Scientist: The target is the DUF4219 domain-containing protein from Cajanus cajan: MAGLTNGIPLPKLTKDVNYDNWKLQMKALLGSQDNWDVVENGHEEPVTTEGYTNAQLNALKVVRAKDKATLYLLYRAVDESGFEKIANAKSSKEAWDILEKTKKGDERVKQVRLQTLRGKL

The starting nanobody, numbered sequentially rather than by an antibody scheme, is: QVQLQESGGGSVQAGGSLKLSCAASGRISRVLEMGWFRQAPGQDREFVATIFFDGDTNYADSVKGRFTISRDNAKNTGYLQMNSLKPEDTAVYYCAAFGFDKDTGLYSPDYWGQGTQVTVSS

The predicted pose of the binder on its target:
Amino acid sequence: MAGLTNGIPLPKLTKDVNYDNWKLQMKALLGSQDNWDVVENGHEEPVTTEGYTNAQLNALKVVRAKDKATLYLLYRAVDESGFEKIANAKSSKEAWDILEKTKKGDERVKQVRLQTLRGKL
Amino acid sequence: QVQLQESGGGSVQAGGSLKLSCAASGRISRVLEMGWFRQAPGQDREFVATIFFDGDTNYADSVKGRFTISRDNAKNTGYLQMNSLKPEDTAVYYCAAFGFDKDTGLYSPDYWGQGTQVTVSS
Repeated sequence: MAGLTNGIPLPKLTKDVNYDNWKLQMKALLGSQDNWDVVENGHEEPVTTEGYTNAQLNALKVVRAKDKATLYLLYRAVDESGFEKIANAKSSKEAWDILEKTKKGDERVKQVRLQTLRGKL
Repeated sequence: QVQLQESGGGSVQAGGSLKLSCAASGRISRVLEMGWFRQAPGQDREFVATIFFDGDTNYADSVKGRFTISRDNAKNTGYLQMNSLKPEDTAVYYCAAFGFDKDTGLYSPDYWGQGTQVTVSS
């Protein structure tokens, strides 16, 4: 597996990068690879595969592989701090949602801090 | 500059076993993926196996069932157990790793070892 990033530029989410811009770039990248659907909608894990046909088992394997590959892409598209927040995610949708929730929290704190600084001026 | 140190190579008879080790340097903060690649003379470098930090593994078809990749996250060390070795397994084996750089905090490009020779005699 020669270089998971070879030929695919990944935007990097760091503290200095605008999240909305990173989000748009990542959506475009994942969409071009036909991988955005598992991030946006997730996939349903069955309680049991008892009674599944071979076709159904193969389709489940394909979706699971797509989700895992996408999750590993997200691991590489964040800094170590971001990775620590999503390392235990079970799906790419869960990881994506964690990053979004973290960013919304950061923006709320930033807006409160800006209002406080303006009040002291 | 990241250093990966391979060990455990050598010569064995066909049907024998070897265990390779790959120790990642302290410069890599977290190793997300470790892998082994091999290159025989006159051939392109070929994928052998990878393991992710969560234990998920992938193998080349040519080694599936004979080779087992593992890792010790506390030691930042990966292992490749090679059983039922064949002469066609003769190659220089390279460890590769992907991880976060301690200084930048960013996911760094591939880190590669210098290789260890495995020779399997008929």

Where is the site?

Colleague: It spans the target's helices from K68 to E84, adjoining loops and the N-terminal stretch. All structures and outcomes here are model predictions, plausible but unconfirmed by experiment.

Scientist: What do R30L and L32I in the binder's CDR1 do, together with F100L in CDR3?

Colleague: Predicted affinity falls sharply. All three original residues rest against target F83, and F100 also meets D79 and E80. The mutant cannot be placed reliably, so disruption of that cluster is only an inference.

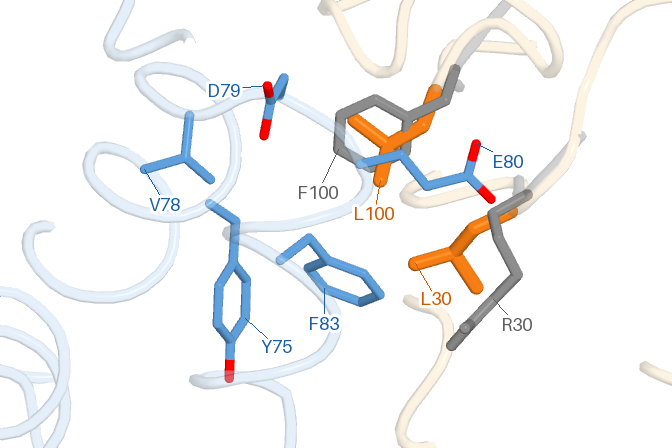
F100L and R30L are overlaid on the earlier pose near target E80 and F83, with old side chains gray, new ones orange and target residues blue. Here and below, any dashes link polar atoms that lie close in one sampled model; the discussion ignores those that don't recur across predictions.

Scientist: And F53W, in CDR2?

Colleague: Predicted affinity is essentially unchanged. Phenylalanine touches target Y75 and F83, while the larger tryptophan keeps only F83. The starting design stays.

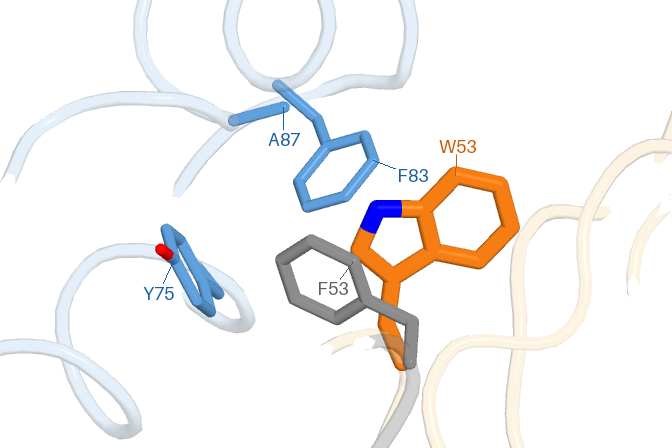
F53W is shown with target Y75, F83 and A87.

Scientist: Suppose F53W comes with Y107P and P109D in CDR3?

Colleague: Predicted affinity rises, making this the best design so far. W53 now lies against target Y72, Y75 and F83. Position 107 trades target R76 for K12, V78 and D79, while binder F98 and D110 pick up R76. Position 109 makes no lasting contact either way. Since F53W alone is neutral, a reshaped CDR3 probably contributes.

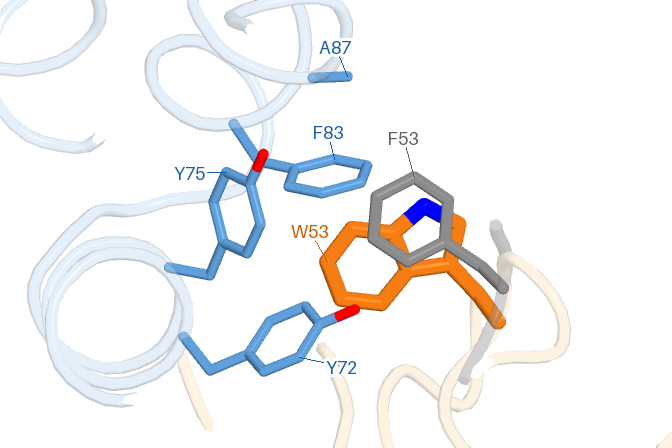
F53W appears beside target Y72, Y75, F83 and A87.

Scientist: Building on that, what about D54Q in CDR2?

Colleague: It scores about level and is not kept. The hydrogen bond moves from target Y72 to Y75. Binder F52 replaces W53 against Y75, and R30 gains a salt bridge to target E80. The gains and losses may cancel.

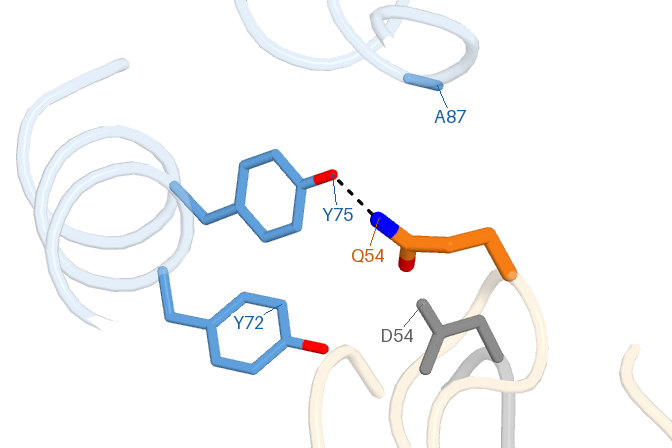
D54Q is drawn with target Y72, Y75 and A87.

Scientist: How about D54I with A96Y, at the base of CDR3?

Colleague: That pair is expected to reduce affinity. Isoleucine cannot form aspartate's hydrogen bond to target Y72. A96 fits against target L4, whereas the bulky tyrosine only grazes M1 and A2. Either loss could be responsible.

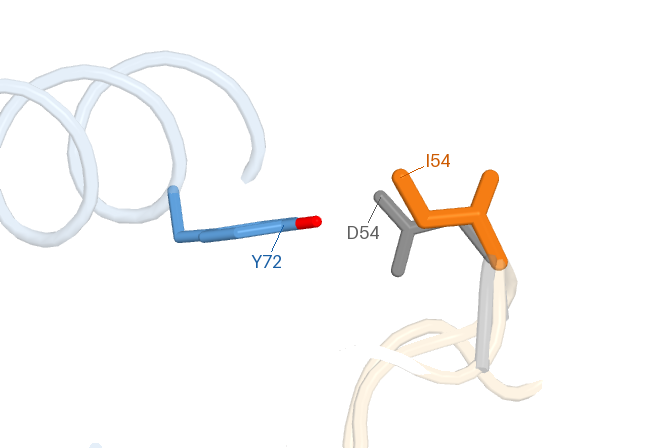
D54I is shown near target Y72.

Scientist: What happens with S29R in CDR1 and F52L in CDR2?

Colleague: Predicted affinity is lower. Arginine replaces serine's hydrogen bond to target E80 with a salt bridge. Leucine still touches target Y72, but binder D54 loses its hydrogen bond there. Losing the aromatic ring may matter, though the two effects cannot be separated.

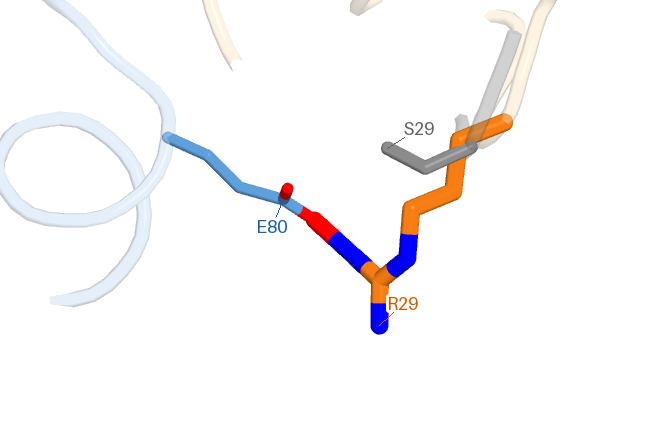
S29R is pictured with target E80.

Scientist: And F98S, in CDR3?

Colleague: Predicted affinity increases, and this becomes the best design so far. Phenylalanine leans on target R76, while serine merely brushes L4. Binder D110 loses its salt bridge to R76 and L106 loosens from target T14, but F37 gains target A2 and W53 gains A87. Perhaps less bulk lets the surfaces settle together, although the contacts give no clear explanation.

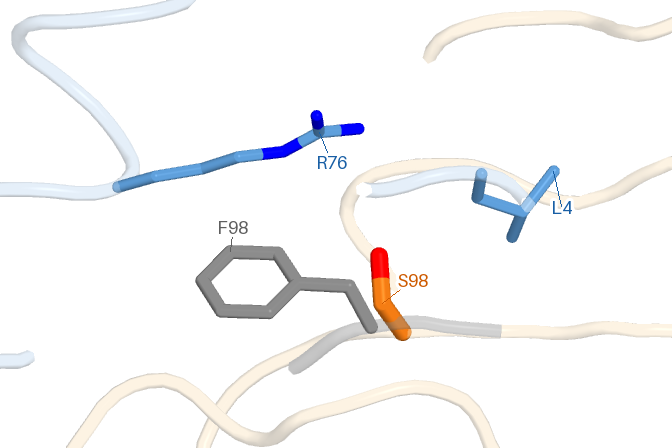
F98S appears with target L4 and R76.

Scientist: What of L106Y and P107S, in the same loop?

Colleague: The mutant is inferior by the score. Tyrosine sits more firmly than leucine on target T14. Serine exchanges proline's packing against target K12, R76 and V78 for hydrogen bonds to K12 and the R76 backbone. Proline's fit and rigidity may be worth more, but the tyrosine could also be responsible.

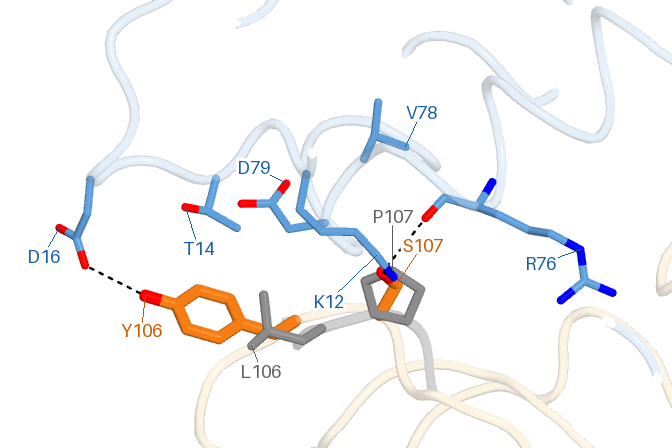
P107S and L106Y are shown among target K12, T14, R76 and V78.

Scientist: What does G35V, at the end of CDR1, do?

Colleague: Predicted affinity decreases steeply. Valine presses on target L4, which glycine scarcely reaches. Binder F37 and D110 lose contacts with L4, and W112 loses target G3. The added side chain probably takes up room that the target's N-terminus needs.

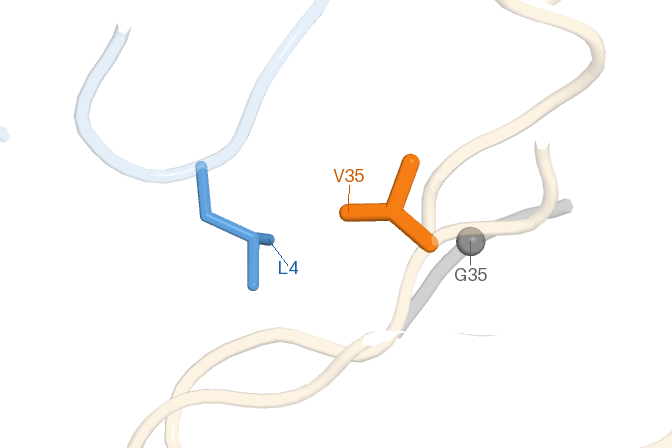
G35V is drawn beside target L4.

Scientist: How does S29K fare with W53Y?

Colleague: Predicted affinity falls. Lysine replaces serine's hydrogen bond to target E80 with a salt bridge. Tryptophan spans target Y75, F83 and A87, whereas the smaller tyrosine reaches only F83. Both changes could contribute.

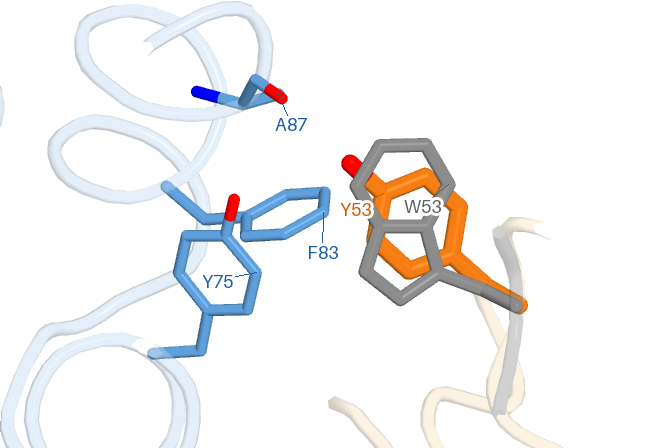
W53Y appears with target Y75, F83 and A87.

Scientist: And F52Y together with D54Q?

Colleague: This mutant is superior by the score and becomes the best design so far. Y52 keeps the packing on target Y72. D54 has only a faint hold on target K68 and Y72 by this stage, while the longer glutamine packs on Y72 and hydrogen bonds to K68, Y75 and the backbone of A87 and A89. Binder R30, L32 and D56 also gain contacts. D54Q alone is neutral in the earlier design, so it may need Y52 or S98.

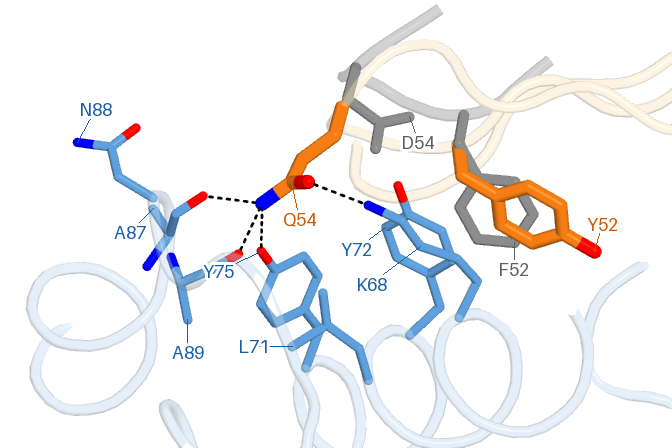
D54Q and F52Y are shown with target K68, Y72, Y75, A87 and A89.

Scientist: What about M34I in CDR1 with D110V in CDR3?

Colleague: Predicted affinity is much lower. Position 34 hardly touches target L4 with either residue. D110 hydrogen bonds to the backbone of target L4 and T5, while valine keeps only packing on L4. Binder F37 also loses target A2 and G3, and E33 loses its salt bridge to target R76. A loosened N-terminus seems likely, though M34I may contribute.

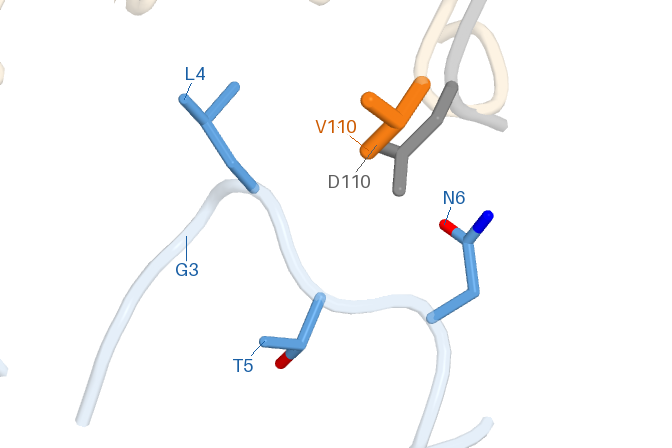
D110V is pictured with target G3, L4, T5 and N6.

Scientist: And G105V, in CDR3?

Colleague: Predicted affinity holds about steady, and glycine stays. The hydrogen bond to target E80 joins two backbones, which probably explains why it survives the new side chain. Binder L106 gains contacts with target K12 and D79, to no evident benefit.

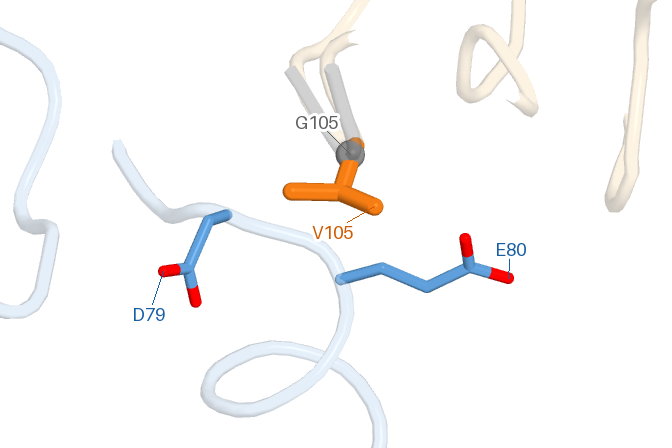
G105V appears near target D79 and E80.

Scientist: What does S29L do by itself?

Colleague: It is expected to reduce affinity. Leucine touches target E80 but cannot hydrogen bond to it. Binder R30 also loses target E84, and E33 its salt bridge to R76. Together with the arginine and lysine mutants, this suggests that a small polar side chain suits the position.

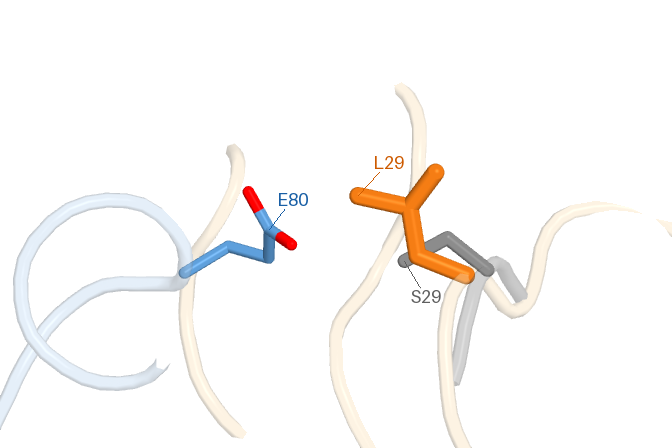
S29L is drawn with target E80.

Scientist: And S108Y, in CDR3?

Colleague: Predicted affinity decreases. Serine skims target T5, and tyrosine finds no stable partner. CDR3 gains contacts, including a salt bridge from D109 to target K12, but binder R30, T50 and W53 lose contacts with target E84, L4 and Y75, respectively. The effect seems indirect.

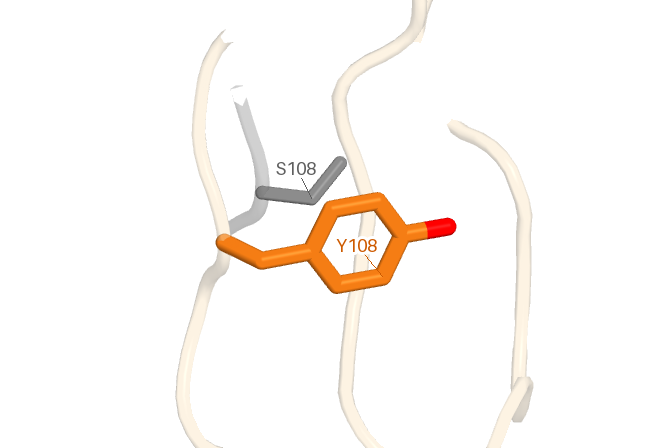
S108Y is shown with no target residue close enough to draw.

Scientist: Which design comes out on top?

Colleague: The one carrying F52Y, F53W, D54Q, F98S, Y107P and P109D. Its interface is confidently modelled, and its predicted affinity is far higher than at the start. Its sequence is: QVQLQESGGGSVQAGGSLKLSCAASGRISRVLEMGWFRQAPGQDREFVATIYWQGDTNYADSVKGRFTISRDNAKNTGYLQMNSLKPEDTAVYYCAASGFDKDTGLPSDDYWGQGTQVTVSS

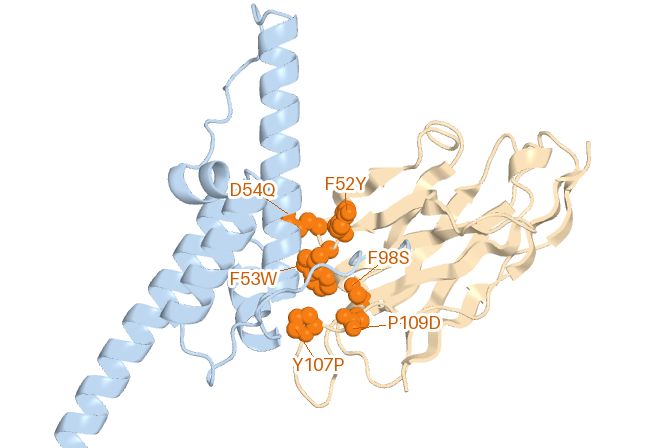
The final complex shows the target in pale blue, the binder in pale orange and the changed side chains as orange spheres.

Scientist: So what does this target want from a binder?

Colleague: The predictions favor covering target Y72, Y75 and F83 with the aromatic Y52, W53 and F100, supported by L32 and R30. Around that patch they favor polar partners: S29 and the backbone of residue 105 for target E80, R30 for E80 and E84, E33 for R76, and Q54 and D56 near K68. In CDR3, they favor a compact proline at 107 against target K12, R76 and V78.

For the target's N-terminus, they favor room, with glycine at 35 and small residues at 96 and 98, plus packing from F37 and W112 and backbone hydrogen bonds from D110. They argue against bulk at 35 or 108, long or greasy side chains at 29, and reworking the cluster around target F83 all at once.